# Design review: a minibinder for a streptococcal core-binding domain protein

The target is a core-binding (CB) domain-containing protein from Streptococcus.

Target sequence: MYYRTRKNKKGETHFEVVEKYKDPLTGKWKNATVTYSKNTSRSRKEAERKLLEKIKDLGNGIELQYNPRNIKTFGQLKQDWLETWSVSVKPQTAKREAFVIKRLGEIIGDDFLLESITPLLMKKCLASYAEKYDASQSTLIHIKSTCNKIFNHGIMYNIIPYSPMSVIKIEASLKKNAKQNF

Starting binder: SYEDMTDEELNARIVELGYELFRLKLRARALARAPPSGEVRREAAAVARRIREVEREIEMLADALNQ

Computed backbone of the complex, before any changes:
């Protein structure tokens, strides 16, 4: 935290207190500034308090818009998606997907925290499923598609920042990776 | 080089960039709602450039993770 003296367009002296913060949007360090007009300890302390509050708001302001539905687990996200998706499809389609949706809850864990779901975790989950059920590549592609529908719903409603499934490719070597992990 | 990174290192970098991408997209939406100005346009352009860079880097990391 440092202080500097500036002059406005009228030549009037004002004082600034400055502190660095990491911009959550860019990851770059930026300066936040608060001005005060009197060179007194009281005015400086008040400017410092305002500066720290401003930095907190700059770091938190975007995160406060995050997750307005207060959904934290995979099971909660899955259920929120189902409620929207099931009204948009034929009952027979919903019935066919119910099997995949149930298995996703078993593979990932409905209580699993969304913030802990990573691309590597999803890769390991799919490899384990392929091994356990001797699943075909077409089955794994379908499971990936359903996962992406659920995670993309989360992105649309600002519940999660990205789809951990979107970067995973389904390939024949998935069963080999599962065996290596044991 | 991405080829020298472990799956855990690739995963950690993808997660980090995913959170940056989310913050950038939120900022882009906020800038789109702001009153037009030269400063808003410059920041919006910088945010858009960074989004493309992050998306490209995630794609490269994902290709390495999928090997």
């Amino acid at each position: 935290m440092y202080y500097r003296t500036r002059k406005n367009k009228k030549g009037e002296t004002h004082f600034e207190v400055v502190e660095k913060y990491k911009d959550p949007l860019t990851g770059k360090w930026k300066n936040a500034t608060v001005t005060y007009s009197k060179n007194t300890s009281r005015s400086r302390k008040e400017a410092e308090r305002k500066l720290l509050e401003k930095i907190k708001d700059l770091g938190n302001g975007i995160e406060l818009q995050y997750n307005p539905r207060n959904i934290k687990t995979f099971g909660q996200l899955k259920q929120d998606w189902l409620e929207t998706w099931s009204v948009s499809v034929k009952p027979q389609t919903a019935k066919r997907e119910a099997f995949v949706i149930k298995r996703l809850g078993e593979i990932i864990g409905d209580d699993f925290l969304l913030e802990s779901i990573t691309p590597l975790l999803m890769k390991k989950c799919l490899a384990s499923y392929a091994e356990k059920y001797d699943a075909s590549q077409s089955t794994l592609i379908h499971i990936k598609s359903t996962c992406n529908k659920i995670f993309n719903h989360g992105i649309m409603y600002n519940i999660i920042p990205y789809s951990p499934m979107s970067v995973i490719k389904i390939e024949a070597s998935l069963k080999k990776n599962a065996k290596q992990n044991f | 080089s991405y080829e020298d990174m472990t799956d855990e290192e690739l995963n950690a970098r993808i997660v980090e960039l995913g959170y940056e991408l989310f913050r950038l997209k939120l900022r882009a939406r906020a800038l789109a709602r702001a009153p037009p100005s030269g400063e808003v346009r410059r920041e919006a352009a910088a945010v858009a450039r960074r989004i493309r860079e992050v998306e490209r880097e995630i794609e490269m990391l994902a290709d390495a993770l999928n090997q």

All structures and binding changes here are computed predictions, not laboratory measurements.

## 1. Positions 11 and 26

Mutating asparagine 11 to aspartate and leucine 26 to phenylalanine, both in the binder's first helix, is predicted to strengthen binding. Asp11 keeps the asparagine's packing against target Leu120 and its hydrogen bond to that residue's backbone, and adds packing and a hydrogen bond with target Thr118. Leu26 rests against target Ile62, whereas Phe26 only grazes Glu63 in a shifted pose.

A carboxylate is a good acceptor for a threonine hydroxyl, which may explain the gain, but neither mutation is tested alone. Both carry forward in the incumbent, the best design so far.

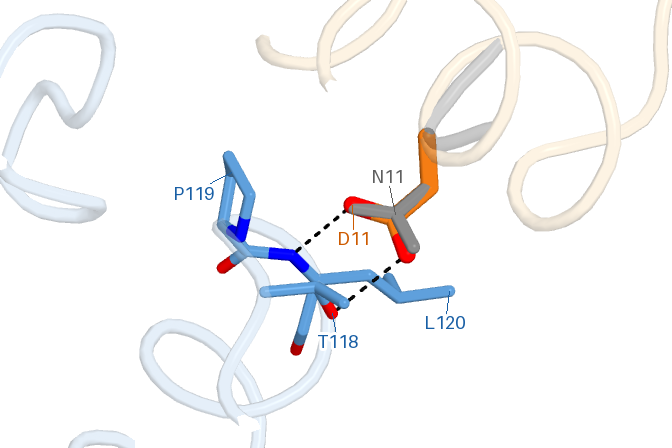
Asparagine 11 (gray) to aspartate (orange) beside target Thr118, Pro119 and Leu120 (blue), with the old binder overlaid on the new pose. In every panel, a dashed line is a polar contact in that particular model; the text follows the consensus of the predictions, so the two can differ.

## 2. Position 66

The binder with asparagine 66 to leucine, in the second helix, is expected to bind less avidly than the incumbent. Asn66 lies against target Lys169 and hydrogen-bonds to the backbone of Val167. Leucine contacts target Ile168 and Lys169, and the binder shifts so that its Leu65 meets target Pro119. The extra packing apparently fails to repay the lost hydrogen bond, and Asn66 stays.

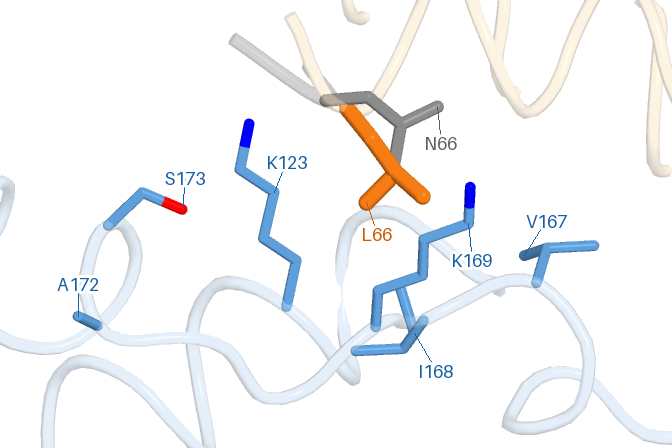
Asparagine 66 to leucine, near target Val167, Ile168 and Lys169.

## 3. Position 11

According to the prediction, the aspartate 11 to histidine variant binds far worse than the incumbent. The binder can no longer be placed reliably, so its new contacts are unknown. Plausibly, the bulkier ring cannot reproduce aspartate's hydrogen bonds to target Thr118 and the Leu120 backbone. Asp11 is retained.

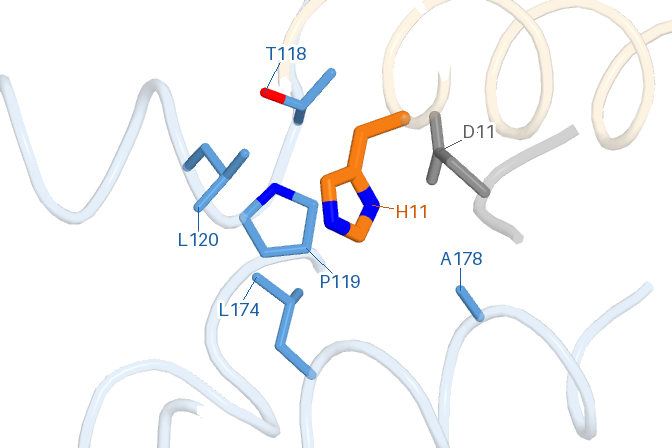
Aspartate 11 to histidine, with target Thr118, Pro119 and Leu120.

## 4. Position 11

Should the binder carry aspartate 11 to tryptophan, its predicted affinity falls. The indole lies against target Thr118, Pro119, Pro164 and Val167 but makes none of aspartate's hydrogen bonds. As the pose moves, binder Ile14 reaches target Tyr162 and binder Tyr19 hydrogen-bonds to target Tyr66. Meanwhile, binder Asp7 and Glu8 leave target Leu120, and binder Val15 leaves target Thr118. Broad nonpolar contact seems a poor substitute for a compact polar anchor, so the incumbent stands.

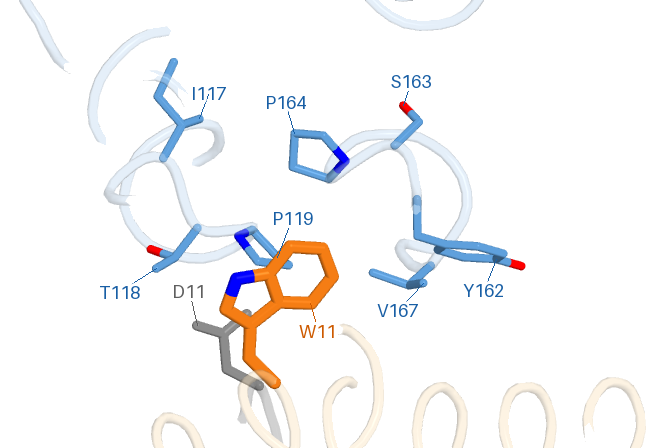
Aspartate 11 to tryptophan, with target Thr118, Pro119, Pro164 and Val167.

## 5. Position 33

Arginine 33 to phenylalanine may, as modelled, leave the binder about as potent at binding as the incumbent. The pose shifts, but neither side chain makes lasting contact with the target from this spot late in the first helix. The mutation is dropped.

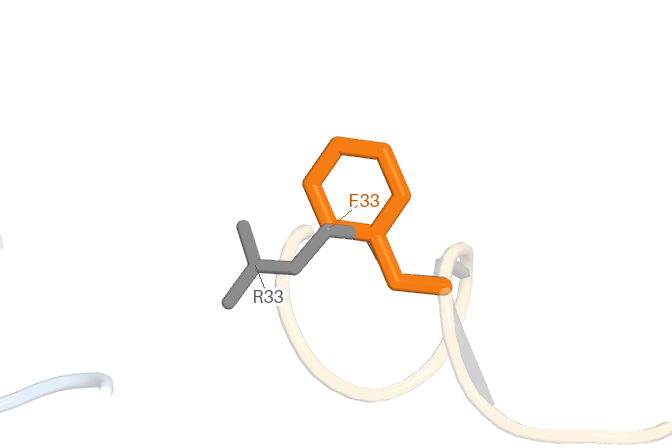
Arginine 33 to phenylalanine, with no target residue near enough to draw.

## 6. Position 26

Against the incumbent, phenylalanine 26 to arginine likely wins on predicted binding. Where the ring only grazes target Glu63, arginine brushes Asn60, Ile62, Glu63 and Leu64 in an altered pose. A flexible, positive side chain may suit the neighborhood of a glutamate, though such faint contacts do not establish the cause. Arg26 carries forward.

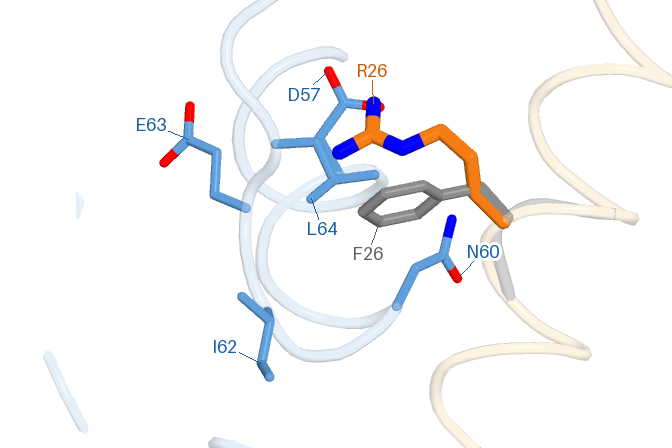
Phenylalanine 26 to arginine, near target Asn60, Ile62, Glu63 and Leu64.

## 7. Position 22

Phenylalanine 22 to leucine, in the binder's first helix, weakens computed binding. Phe22 sits against target Tyr66 and Pro161; leucine keeps Pro161 but exchanges Tyr66 for Asn158. The binder resettles: its Tyr19 loses target Pro161, its Ile14 trades target Val167 for Pro119 and Tyr162, and its Leu65 gains target Pro119. A flat aromatic face probably fits the proline and tyrosine rings better than a branched chain does. Phe22 stays.

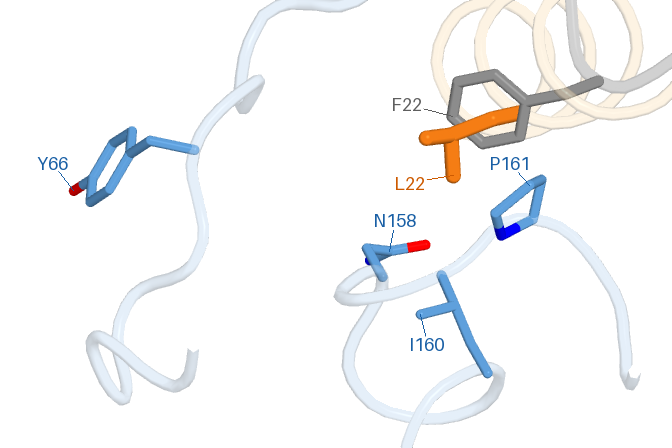
Phenylalanine 22 to leucine, among target Tyr66, Asn158, Ile160 and Pro161.

## 8. Position 35

The binder with proline 35 to alanine should, by prediction, bind about as avidly as the incumbent. Neither residue steadily engages the target from this loop between the helices, and proline's rigidity appears to matter little. The incumbent is unchanged.

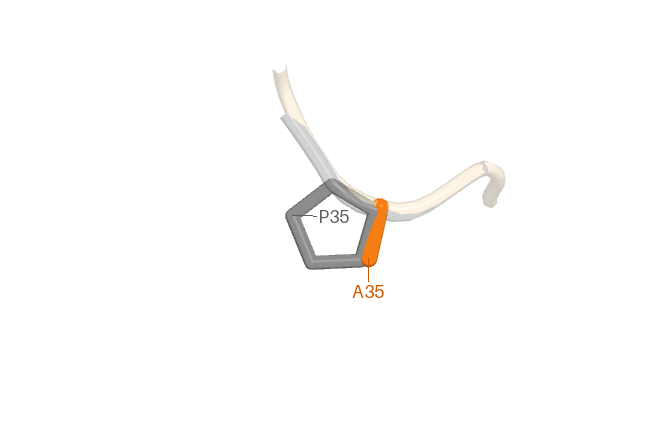
Proline 35 to alanine, with no target residue in range.

## 9. Position 30

According to the prediction, the alanine 30 to threonine variant binds much like the incumbent. Alanine has no stable partner here on the first helix, while threonine skims target Pro24, Leu58 and Gly59, and binder Phe22 picks up target Glu63. These additions seem too marginal to matter, and Ala30 remains.

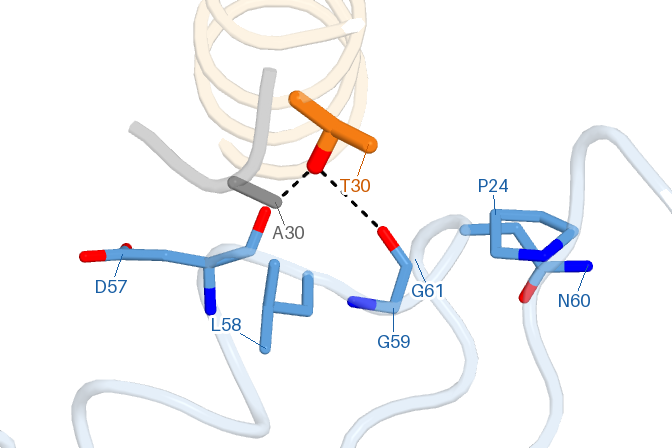
Alanine 30 to threonine, near target Pro24, Leu58 and Gly59.

## 10. Position 11

Should the binder carry aspartate 11 to glycine, its expected affinity falls sharply. No dependable binding arrangement emerges. Glycine removes the side chain that bonds to target Thr118 and Leu120, and it also tends to destabilize helices; either effect could contribute. Asp11 stays.

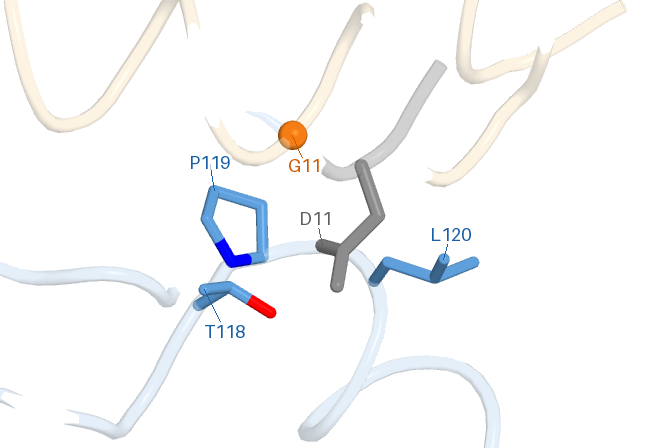
Aspartate 11 to glycine, with target Thr118, Pro119 and Leu120.

## 11. Positions 11 and 66

Aspartate 11 to leucine together with asparagine 66 to glutamine is predicted to render the binder far less potent at binding than the incumbent. Its placement is too uncertain for contacts to be read. Leucine cannot form aspartate's side-chain hydrogen bonds, and the longer glutamine may misplace the amide that bonds to the backbone of target Val167 and Lys169. Earlier variants cast suspicion on Leu11, but the effects are not separated. Neither mutation is kept.

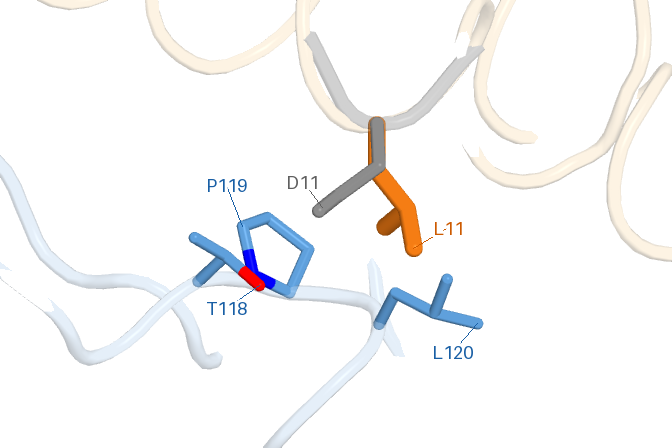
Aspartate 11 to leucine, overlaid on the earlier pose beside target Thr118, Pro119 and Leu120.

## 12. Position 33

Against the incumbent, arginine 33 to lysine likely ties on computed binding. In the current pose, Arg33 leans on target Ile62. The shorter lysine loses that contact while binder Arg26 takes it up, which may offset the loss. Arg33 remains.

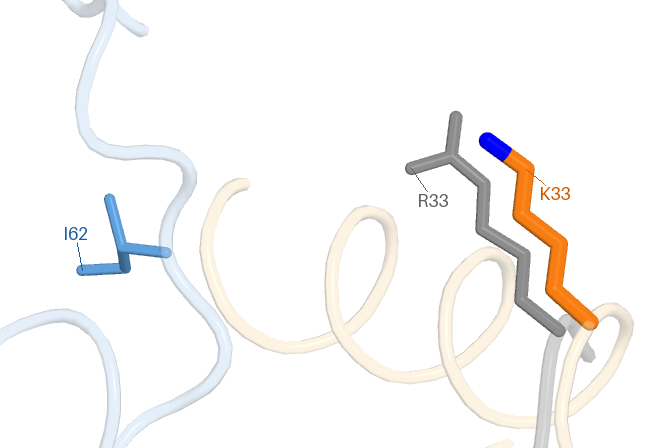
Arginine 33 to lysine, near target Ile62.

## 13. Position 18

Glycine 18 to leucine, midway along the binder's first helix, strengthens predicted binding. Glycine scarcely reaches target Tyr162, whereas leucine settles against it. The likely benefit is nonpolar contact with an aromatic residue where the binder previously offers no side chain, and leucine's greater helix propensity may also help. Leu18 joins the incumbent.

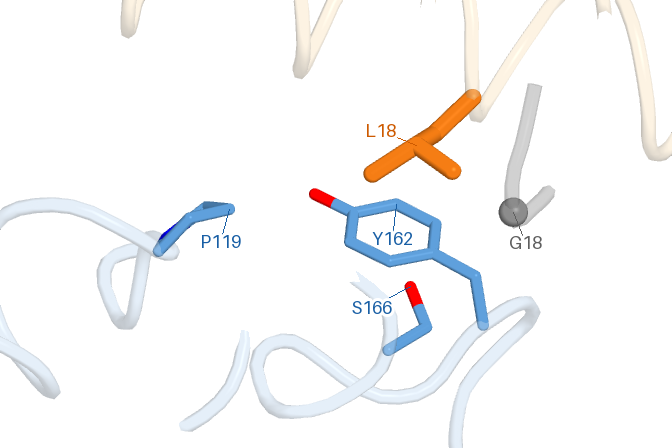
Glycine 18 to leucine, with target Pro119, Tyr162 and Ser166.

## 14. Position 64

The binder with alanine 64 to glutamate is expected to bind about as avidly as the incumbent. Although its neighbors in the second helix meet the target, neither residue at this position does so consistently, leaving the new charge without an evident partner. Ala64 stays.

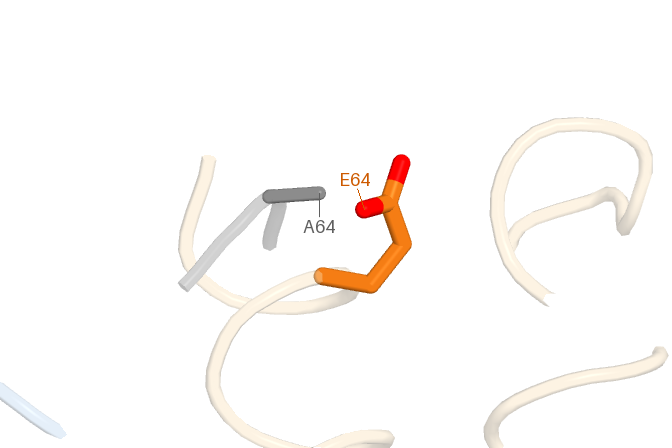
Alanine 64 to glutamate, with no target residue close enough to show.

## 15. Positions 19 and 66

According to the prediction, the variant with tyrosine 19 to tryptophan and asparagine 66 to leucine binds about as well as the incumbent. On the first helix, Trp19 covers target Pro161 and Tyr162 just as tyrosine does. Leu66 gives up the hydrogen bond to target Val167 and contact with Lys169 for packing against Lys123 and Ile168. The binder shifts, its Leu65 gaining target Leu120 while its Ile14 and Arg33 lose target Val167 and Asp57, respectively.

Since Leu66 alone is unfavorable in an earlier design, Trp19 may compensate, but the intervening mutations could also explain the tie. Neither is adopted.

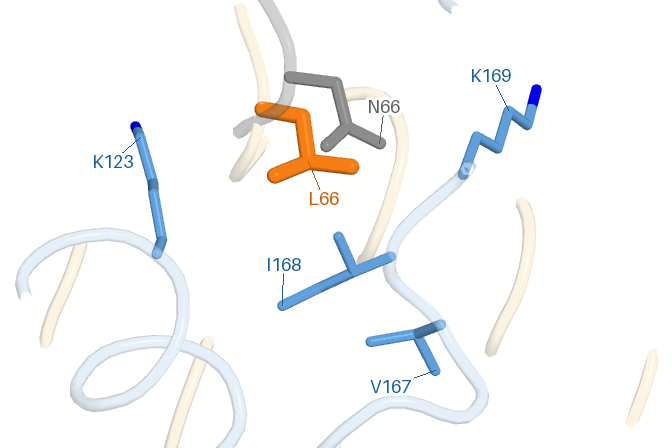
Asparagine 66 to leucine, with target Lys123, Val167, Ile168 and Lys169.

## 16. Position 65

Should the binder carry leucine 65 to phenylalanine, near the end of the second helix, its predicted affinity rises. The hydrogen bond from this position's backbone to target Lys123 persists, and the ring now nestles among target Pro119, Leu120, Lys123 and Val167. In the adjusted pose, binder Asn66 gains a hydrogen bond to the backbone of target Lys169, while binder Arg33 loses its bond to the backbone of target Asp57. The larger ring appears to fill a mostly nonpolar patch that leucine reaches only partly. Phe65 carries forward.

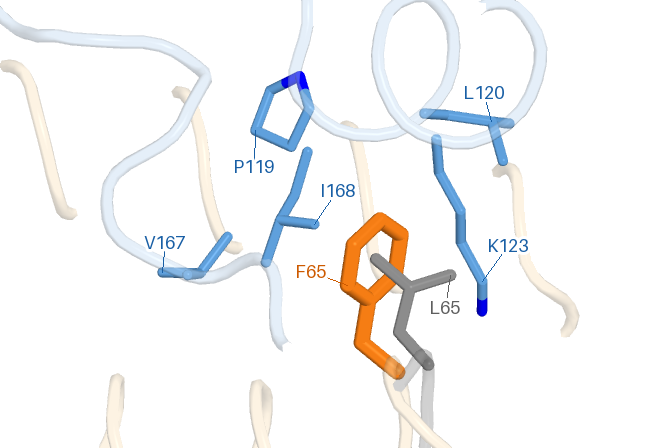
Leucine 65 to phenylalanine, among target Pro119, Leu120, Lys123 and Val167.

## 17. Position 23

Arginine 23 to methionine may leave modelled binding potency level with the incumbent's. Neither side chain holds a target contact from this first-helix position. Binder Tyr19 gains contact with target Tyr162 without evident benefit, and Arg23 stays.

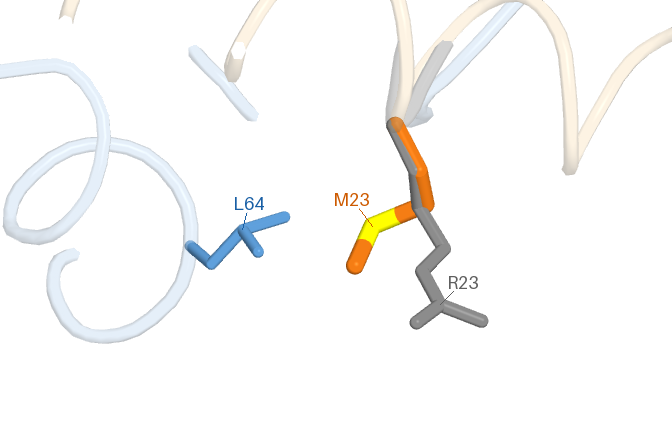
Arginine 23 to methionine, near target Leu64.

## 18. Position 7

Against the incumbent, aspartate 7 to glutamate likely ties on predicted binding. Both residues touch target Leu120 from early in the first helix, and the longer glutamate adds a salt bridge to target Lys123. Such pairs often yield little when water competes for the charges, which may apply here. Asp7 remains.

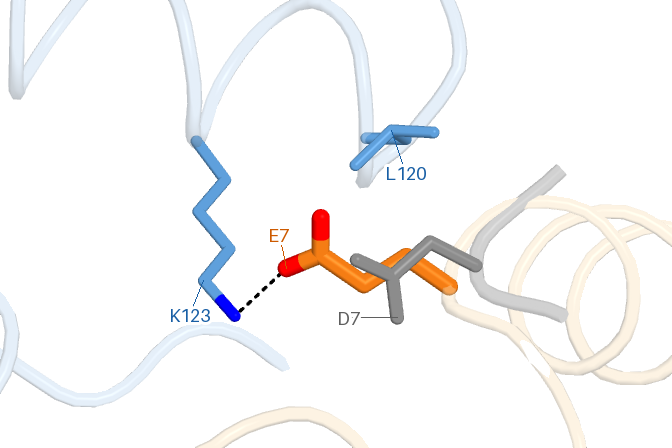
Aspartate 7 to glutamate, beside target Leu120 and Lys123.

## The final design and what the target wants

The best design combines asparagine 11 to aspartate, glycine 18 to leucine, leucine 26 to arginine and leucine 65 to phenylalanine. It is predicted to bind far better than the starting binder, with a confidently modelled interface.

Final binder: SYEDMTDEELDARIVELLYELFRLKRRARALARAPPSGEVRREAAAVARRIREVEREIEMLADAFNQ

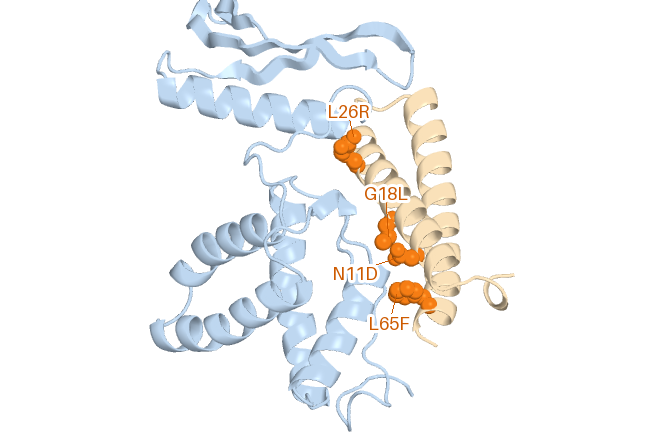
The final complex, with the target pale blue, the binder pale orange and side chains that differ from the start as orange spheres.

The predictions favor a short hydrogen-bonding side chain at binder position 11, with aspartate engaging target Thr118 and the Leu120 backbone. They also favor well-fitted nonpolar groups: leucine at 18 against target Tyr162, an aromatic ring at 22 against target Pro161, and phenylalanine at 65 among target Pro119, Leu120, Lys123 and Val167. Asparagine is the best-supported choice at 66, bonding to the target backbone at Val167 and Lys169, and arginine is preferred to phenylalanine at the peripheral position 26.

Supporting contacts run from binder Asp7 and Glu8 to target Leu120, from binder Ile14 and Ala62 to target Val167, from binder Val15 to target Thr118, and from binder Tyr19 to target Pro161. Binder Asp63 forms a salt bridge with target Lys169.

The predictions argue against histidine, tryptophan, glycine and probably leucine at binder position 11, leucine at 22, and leucine on its own at 66. They show little to gain from the mutations tried at 7, 23, 30, 33, 35 and 64.